The target is an N-acetyltransferase from Flavobacteriaceae.

Target sequence: MSLEIKKNDFLRQFETKIEDCLIKLEYSEQAKNIFLTRFEIHKSLPAEKYQDLFIKLVLDQLAEEEHKVVPTCPKVAAFFKKHRAEYKHLLPAGITL

Starting antibody Fv, numbered sequentially along each chain: VH: EVQLVQSGAEVKKPGESLKISCKGSGYTFTDHWIGWVRQMPGKGLEWMGFIIPMIGYANYAPSFQGQVTISADKSISTAYLQWSSLKASDTAMYYCARVGKYHKGITLDSWGQGTLVTVSS VL: DIQMTQSPSSLSASVGDRVTITCRASQSIRNELAWYQQKPGKAPKLLIYAASTLQSGVPSRFSGSGSGTDFTLTISSLQPEDFATYYCQQTFTYNTTFGQGTKVEIK

Computed backbone of the complex, before any changes:
Amino acid sequence: MSLEIKKNDFLRQFETKIEDCLIKLEYSEQAKNIFLTRFEIHKSLPAEKYQDLFIKLVLDQLAEEEHKVVPTCPKVAAFFKKHRAEYKHLLPAGITL
Amino acid sequence: EVQLVQSGAEVKKPGESLKISCKGSGYTFTDHWIGWVRQMPGKGLEWMGFIIPMIGYANYAPSFQGQVTISADKSISTAYLQWSSLKASDTAMYYCARVGKYHKGITLDSWGQGTLVTVSS
Amino acid sequence: DIQMTQSPSSLSASVGDRVTITCRASQSIRNELAWYQQKPGKAPKLLIYAASTLQSGVPSRFSGSGSGTDFTLTISSLQPEDFATYYCQQTFTYNTTFGQGTKVEIK
Repeated sequence: MSLEIKKNDFLRQFETKIEDCLIKLEYSEQAKNIFLTRFEIHKSLPAEKYQDLFIKLVLDQLAEEEHKVVPTCPKVAAFFKKHRAEYKHLLPAGITL
Repeated sequence: EVQLVQSGAEVKKPGESLKISCKGSGYTFTDHWIGWVRQMPGKGLEWMGFIIPMIGYANYAPSFQGQVTISADKSISTAYLQWSSLKASDTAMYYCARVGKYHKGITLDSWGQGTLVTVSS
Repeated sequence: DIQMTQSPSSLSASVGDRVTITCRASQSIRNELAWYQQKPGKAPKLLIYAASTLQSGVPSRFSGSGSGTDFTLTISSLQPEDFATYYCQQTFTYNTTFGQGTKVEIK
């Protein structure tokens, strides 16, 4: 299943909607670092189906850029722990997960 | 109740090293970032940067990049600010402050009492 | 860098006066502004965040307003304990910046 990820620069978040239900991941940008700060999913959506897929798609999109990712959101940090081999190259030096 | 307790005042000479501390209590230390703020005598507040203790990530304001090291030891709920070689211009009050976790951006909702650093020959 | 300019740099006022302090950002910061109070020899204290939201425990005589580039801190009826220096801070970027401060003194 593929999700269409929208980068909303005004609200500084990645988002998608499923049947008018929002999934979002807030970000802040400083130099080449993208801070992924807060994940929210509408309570009517099954998180076990969409959470990791959404995070994966956002990270894959960021990997195509010269940005590093600072996962301050616990759910994004947990994703990095689970998928370390694939995504650890996105982390700045010195991050411990 | 949230508290940030800083190490005591320091009197140093130029060229000496220094590490000052900020111990957090009354909250989950790894849920919050810790920022550092300089106040030179008779002057305003200057942002120095922050540490994210949960992941060990430090970030610096441009004028402080390479001038200081910001770090934390989450096992003892303590953040640090350190210099490898002090200058007389480092004479100032140094505050640590907690970043609120429910606000967008760096809002400093609790402050340490400050550490006065005096650097003179 | 986003520069924050406070006005006035200092003012003298009497107990009971209405006091207004302004803060201007060099670019839009939406509503992402905080206000701090600092008394001599003490650490700053957060008064207001998100331009207009009072921090818990802050007296209701303090209020904040504004958005974009122009912001105001108002003390509706100045009390003896309000003589202090006040700072604004943009919280829009992680390279956050403070205004230069406004000292409120006894007339």

All structures and binding effects described here are computed predictions rather than measurements.

## Step 1: Swaps in three loops

Problem: What does heavy-chain I55S + light-chain R30M + Y94R do to the starting design, our first template?

Solution: It is predicted to weaken binding greatly, and the variant cannot be reliably placed. In the template, heavy-chain I55 rests against target I95, light-chain R30 hydrogen-bonds to the target F10 backbone, and light-chain Y94 contacts target S28 and F35. Losing nonpolar surface may matter, but no single swap can be blamed.

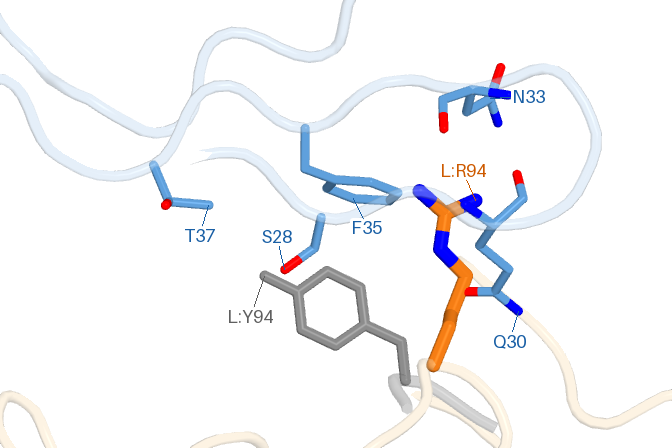
Light-chain Y94R is overlaid on the template near target S28 and F35, with the old side chain gray, the new orange and the target blue. Here and below, any dashes link polar atoms that lie close in one sampled model; some don't hold up in repeat predictions, and the text doesn't count them.

## Step 2: Tryptophan to tyrosine

Problem: Can one aromatic replace another through heavy-chain W33Y in CDR-H1?

Solution: The swap is computed to be highly unfavorable. The tryptophan lies against target T72, whereas tyrosine yields no dependable binding arrangement. The broader indole ring may be needed to cover this spot.

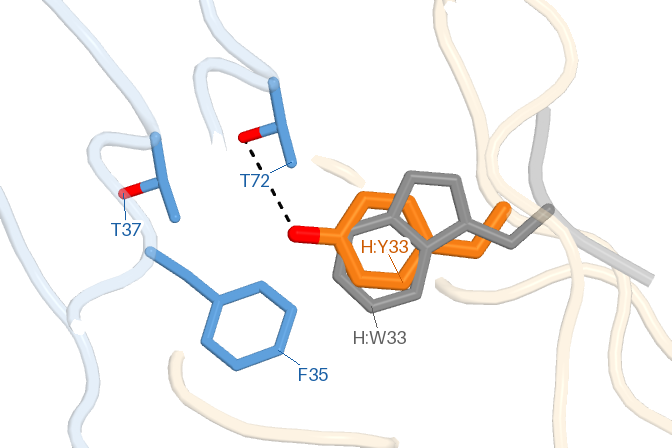
Heavy-chain W33Y appears beside target F35, T37 and T72.

## Step 3: Light-chain charges

Problem: How does light-chain R30Q + E32Y + T93N fare?

Solution: It is predicted to strengthen binding and becomes the template. In CDR-L1, Q30 keeps the hydrogen bond to the target F10 backbone, adds packing there and removes a positive charge near target R12. Light-chain Y32 replaces a salt bridge to R12 with a hydrogen bond, while position 93 makes no lasting contact either way. Heavy-chain K104 also no longer sits near R12. Reduced repulsion is a plausible explanation, though the swaps are not separated.

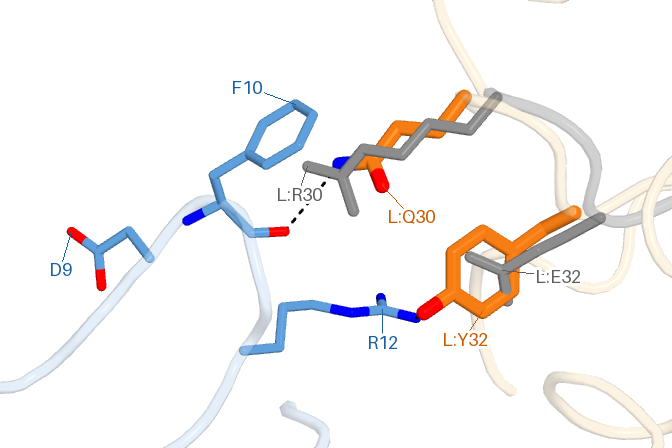
Light-chain R30Q + E32Y is shown with target D9, F10 and R12.

## Step 4: Asparagine to threonine

Problem: What follows from heavy-chain N59T in CDR-H2?

Solution: It is predicted to be tolerated, with no clear gain, so the template stays. A hydrogen bond to target Q30 fades to a glancing contact, while heavy-chain I52 gains contact with target F35. These changes may offset each other.

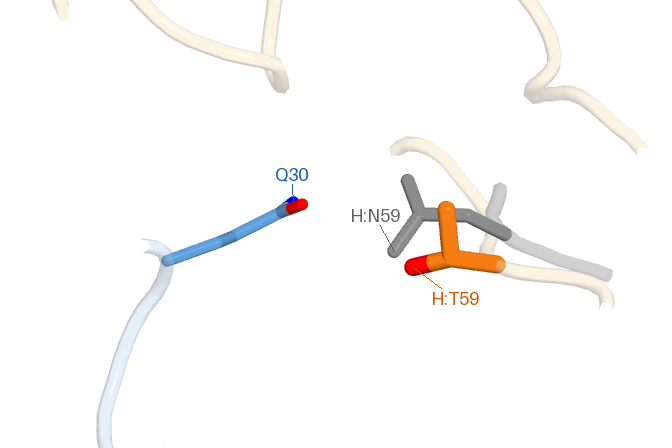
Heavy-chain N59T sits beside target Q30.

## Step 5: Three aromatic positions

Problem: What happens with heavy-chain W33T + Y102H + light-chain F92I?

Solution: The variant underperforms badly in silico, and its placement is uncertain. In the template, heavy-chain W33 and Y102 meet target T72 and R38 respectively, and light-chain F92 lies against target R12. All the replacements are smaller, so lost packing is a likely cause.

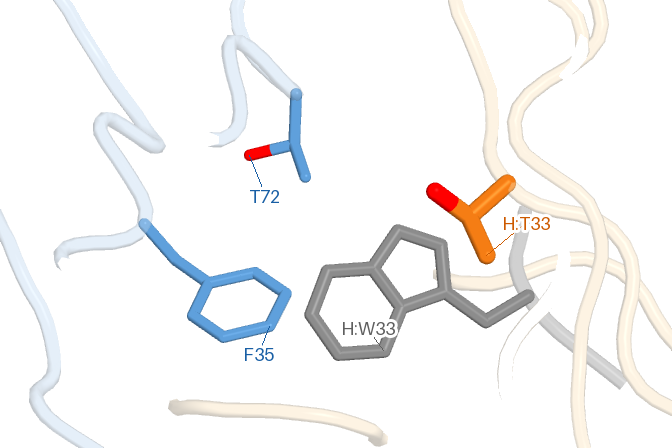
Heavy-chain W33T is drawn with target F35 and T72.

## Step 6: Phenylalanine to leucine

Problem: How does light-chain F92L in CDR-L3 behave alone?

Solution: It is predicted to be severely damaging, leaving no well-defined complex. F92 packs against target R12 and hydrogen-bonds to it through the binder backbone. Leucine has the same backbone, which suggests that the flat ring, a good partner for arginine, is what matters.

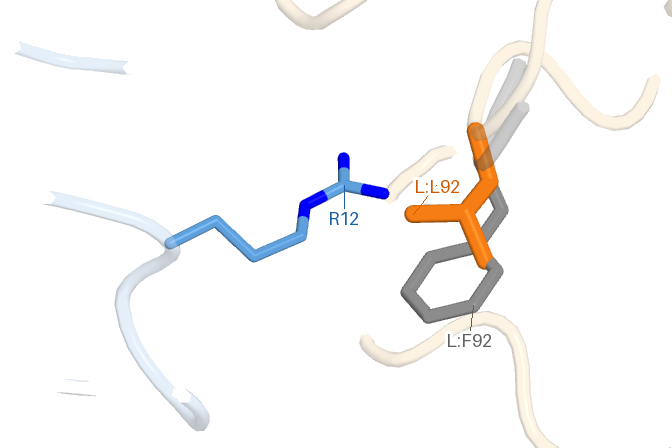
Light-chain F92L is overlaid on the template beside target R12.

## Step 7: Isoleucine to methionine

Problem: What does heavy-chain I55M do in CDR-H2?

Solution: It is predicted to weaken binding sharply, and no trustworthy arrangement emerges. I55 touches target I95 while its backbone hydrogen-bonds to target T96. Methionine is also hydrophobic, but its flexible, unbranched chain may support that backbone pairing less well.

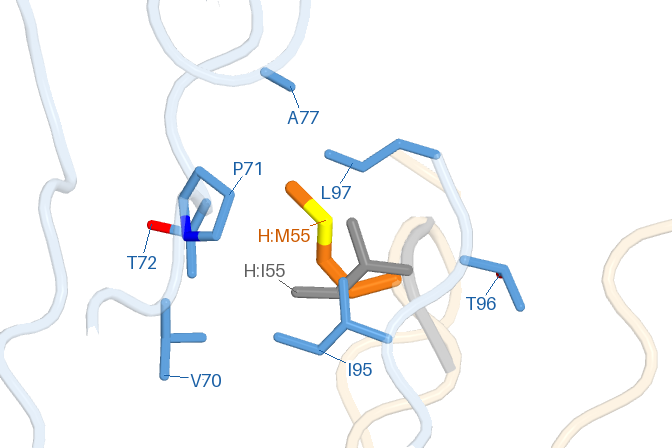
Heavy-chain I55M is overlaid on the template near target I95, T96 and L97.

## Step 8: Small hydroxyl side chains

Problem: How does heavy-chain Y57S + light-chain Q30T compare with the template?

Solution: The pair is computed to be strongly unfavorable, with the complex unresolved. Heavy-chain Y57 hydrogen-bonds to target N33 and covers the target's hydrophobic F35, V70, P92 and I95, a patch serine probably cannot span. Shortening light-chain Q30 may also cost its contact with target F10.

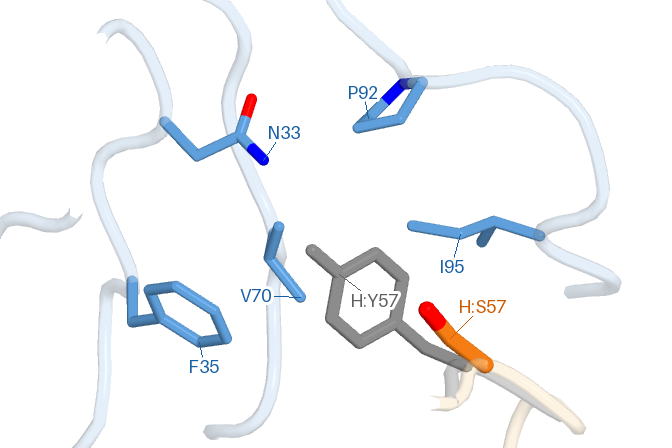
Heavy-chain Y57S is overlaid on the template among target N33, F35, V70, P92 and I95.

## Step 9: Glutamine to lysine

Problem: What is the effect of light-chain Q30K?

Solution: It underperforms the template in silico. Lysine keeps the hydrogen bond to the target F10 backbone but loses the packing, and light-chain Y32 loses its bond to target R12. Heavy-chain M54 gains contact with target P74, apparently too little to compensate. Restoring positive charge near R12 may contribute.

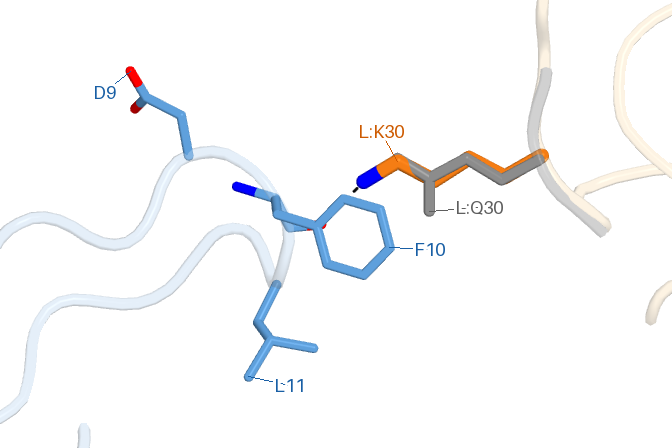
Light-chain Q30K appears with target D9, F10 and L11.

## Step 10: Isoleucine to tryptophan

Problem: How does a larger side chain fare in heavy-chain I55W?

Solution: The swap is predicted to be very damaging. Isoleucine's contacts with target I95 and T96 give way to an uncertain binding geometry. The bulky indole may keep the backbones from pairing.

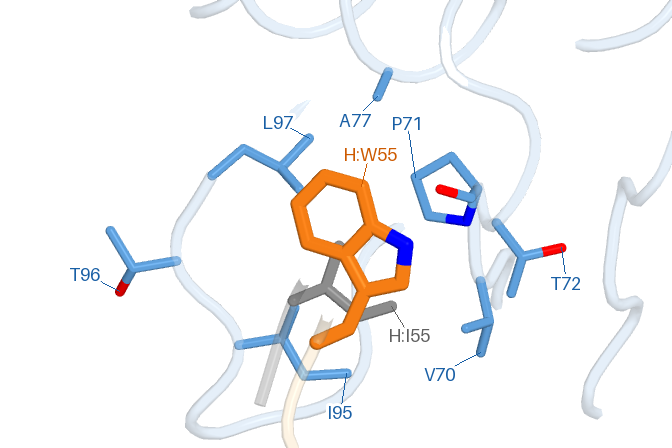
Heavy-chain I55W is shown near target V70, T72, I95 and T96.

## Step 11: Glycine to asparagine

Problem: What comes of adding a side chain through heavy-chain G56N in CDR-H2?

Solution: It is computed to be favorable and enters the template. Both residues only graze target G94 and T96. Meanwhile, heavy-chain I55 loses a hydrogen bond to T96, and light-chain Y32 loses its bond to target R12. The contacts do not explain the gain.

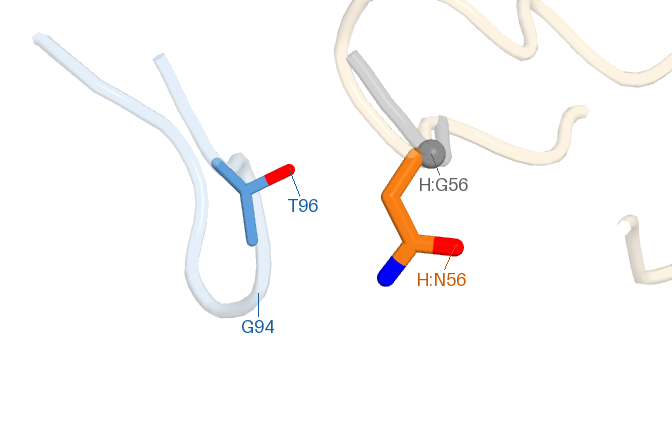
Heavy-chain G56N lies beside target G94 and T96.

## Step 12: Light-chain position 92 again

Problem: Does light-chain F92L behave differently on the updated template?

Solution: It is again predicted to weaken binding greatly. Phenylalanine's contact with target R12 is replaced by no reliable arrangement, reinforcing the inference that the ring matters.

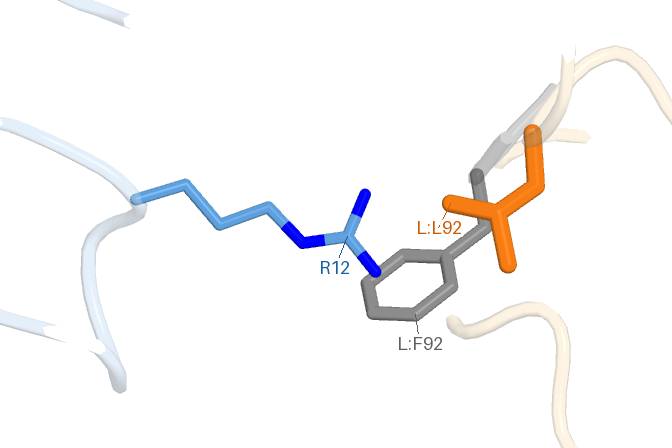
Light-chain F92L is drawn next to target R12.

## Step 13: Tyrosine to phenylalanine

Problem: What happens when heavy-chain Y57F removes a hydroxyl?

Solution: The swap is predicted to be advantageous and is carried forward. The hydrogen bond to target N33 disappears, but the ring still covers target F35, V70, P92 and I95. Heavy-chain I52 gains contact with F35, while heavy-chain M54 leaves target T72. This largely nonpolar patch may prefer a ring with no hydroxyl to bury.

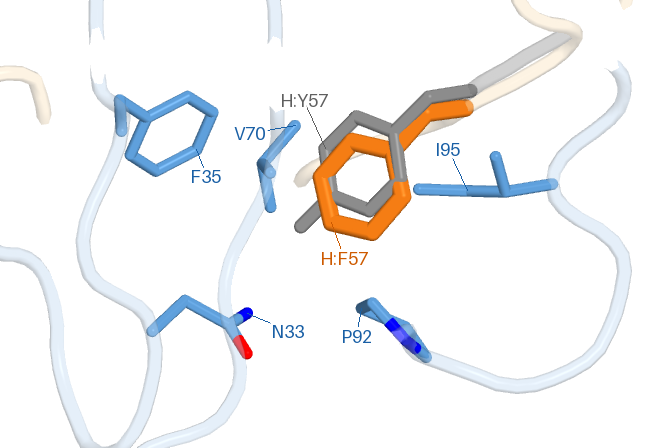
Heavy-chain Y57F sits among target N33, F35, V70, P92 and I95.

## Step 14: Tyrosines in CDR-H2

Problem: How does heavy-chain I55Y + F57Y perform?

Solution: It underperforms by a wide margin in silico, with no settled placement over the target patch around I95 that both template residues touch. F57Y reverses the previous gain, but earlier templates accommodate that tyrosine, so I55Y probably adds much of the harm.

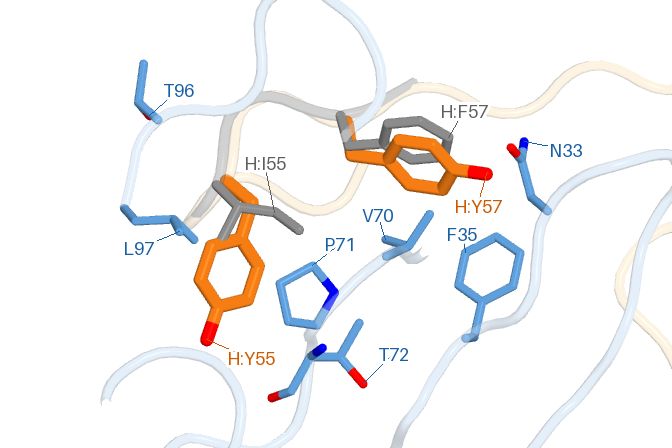
Heavy-chain I55Y + F57Y is overlaid on the template near target N33, F35, V70 and T96.

## Step 15: A swap in each chain

Problem: What does heavy-chain N59T + light-chain N95D do?

Solution: The pair outperforms the template in silico and replaces it. Heavy-chain T59 keeps asparagine's hydrogen bond to target Q30 and adds packing. In CDR-L3, where N95 merely brushes that glutamine, D95 packs against it and hydrogen-bonds to both it and the target A31 backbone.

The heavy-chain Y60 backbone also bonds to target Q30, and heavy-chain I55 gains packing with target T96. Light-chain Y32 regains its bond to target R12, although light-chain Y94 loses its bond to target S28. Since N59T alone is neutral on an earlier template, the gain may come from N95D or from the combination.

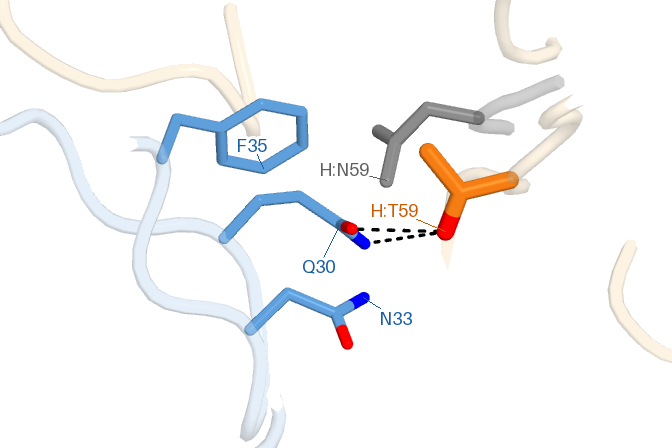
Heavy-chain N59T appears with target Q30, N33 and F35.

## Step 16: Methionine and leucine in CDR-H2

Problem: What follows from heavy-chain I52M + N56L?

Solution: The pair is computed to be very unfavorable. Heavy-chain residue 52 shifts from target F35 to target V70 and T72. N56, which in this template hydrogen-bonds to the target G94 backbone, becomes a leucine that only skims G94 and T96. Either loss could be responsible.

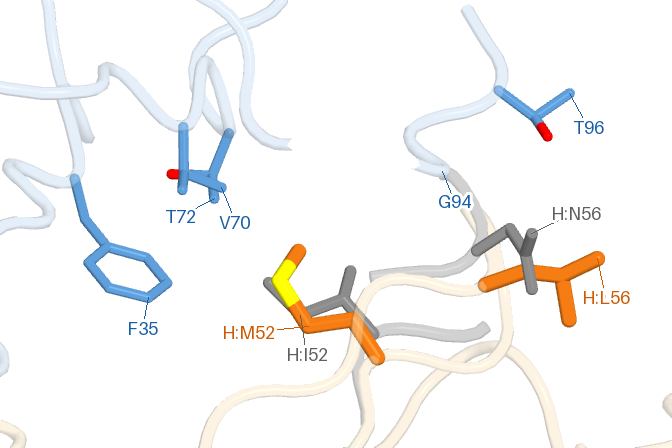
Heavy-chain I52M + N56L is shown with target F35, V70, T72, G94 and T96.

## Step 17: Threonine to serine

Problem: What happens when heavy-chain T59S removes a methyl group?

Solution: It is predicted to weaken binding, so threonine stays. Serine keeps the hydrogen bond to target Q30 but loses the packing. The heavy-chain Y60 bond to Q30 and I55 packing against target T96 also go, although heavy-chain W33 gains contact with target F35. The methyl may help seat the loop.

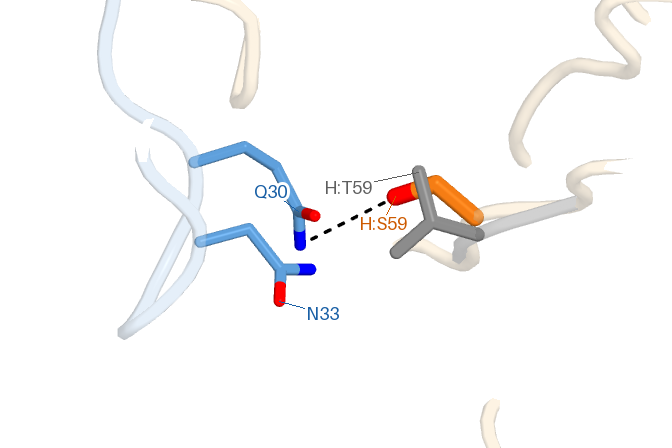
Heavy-chain T59S lies beside target Q30 and N33.

## What this target wants

The best design carries heavy-chain G56N + Y57F + N59T and light-chain R30Q + E32Y + T93N + N95D. It far outperforms the starting design in silico, and its interface is predicted with confidence.

Final sequence: VH: EVQLVQSGAEVKKPGESLKISCKGSGYTFTDHWIGWVRQMPGKGLEWMGFIIPMINFATYAPSFQGQVTISADKSISTAYLQWSSLKASDTAMYYCARVGKYHKGITLDSWGQGTLVTVSS VL: DIQMTQSPSSLSASVGDRVTITCRASQSIQNYLAWYQQKPGKAPKLLIYAASTLQSGVPSRFSGSGSGTDFTLTISSLQPEDFATYYCQQTFNYDTTFGQGTKVEIK

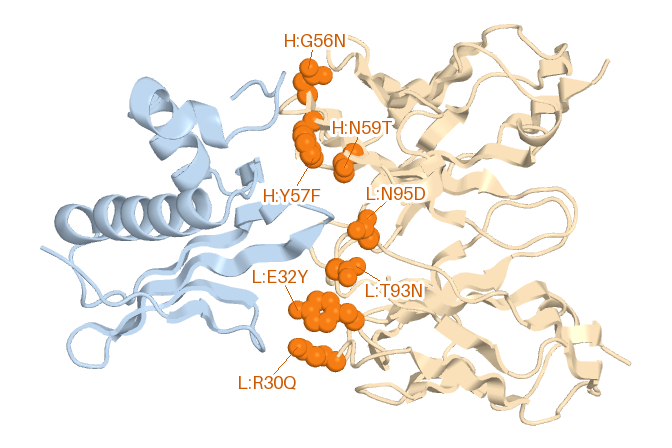
The final complex shows the target in pale blue and the binder in pale orange, with side chains that differ from the start as orange spheres.

In the heavy chain, the predictions favor closely fitted hydrophobic side chains: W33 against target T72, F50 and I52 against target F35, and F57 across target F35, V70, P92 and I95. Heavy-chain I55 lies along target I95 to L97 and pairs its backbone with T96, beside a polar N56 that reaches the target G94 backbone.

Around target Q30, they favor hydrogen bonding combined with packing, supplied by heavy-chain T59 and light-chain D95, with the light-chain Y94 ring alongside. Near target F10 and R12, they favor neutral light-chain Q30 and aromatic Y32 and F92.

They disfavor positive charge at light-chain position 30, aliphatic replacements for light-chain F92, and shrinking heavy-chain W33 or T59. Every variant that replaces heavy-chain I55 fares far worse in silico, even with another hydrophobic residue, suggesting that shape matters there as well as chemistry.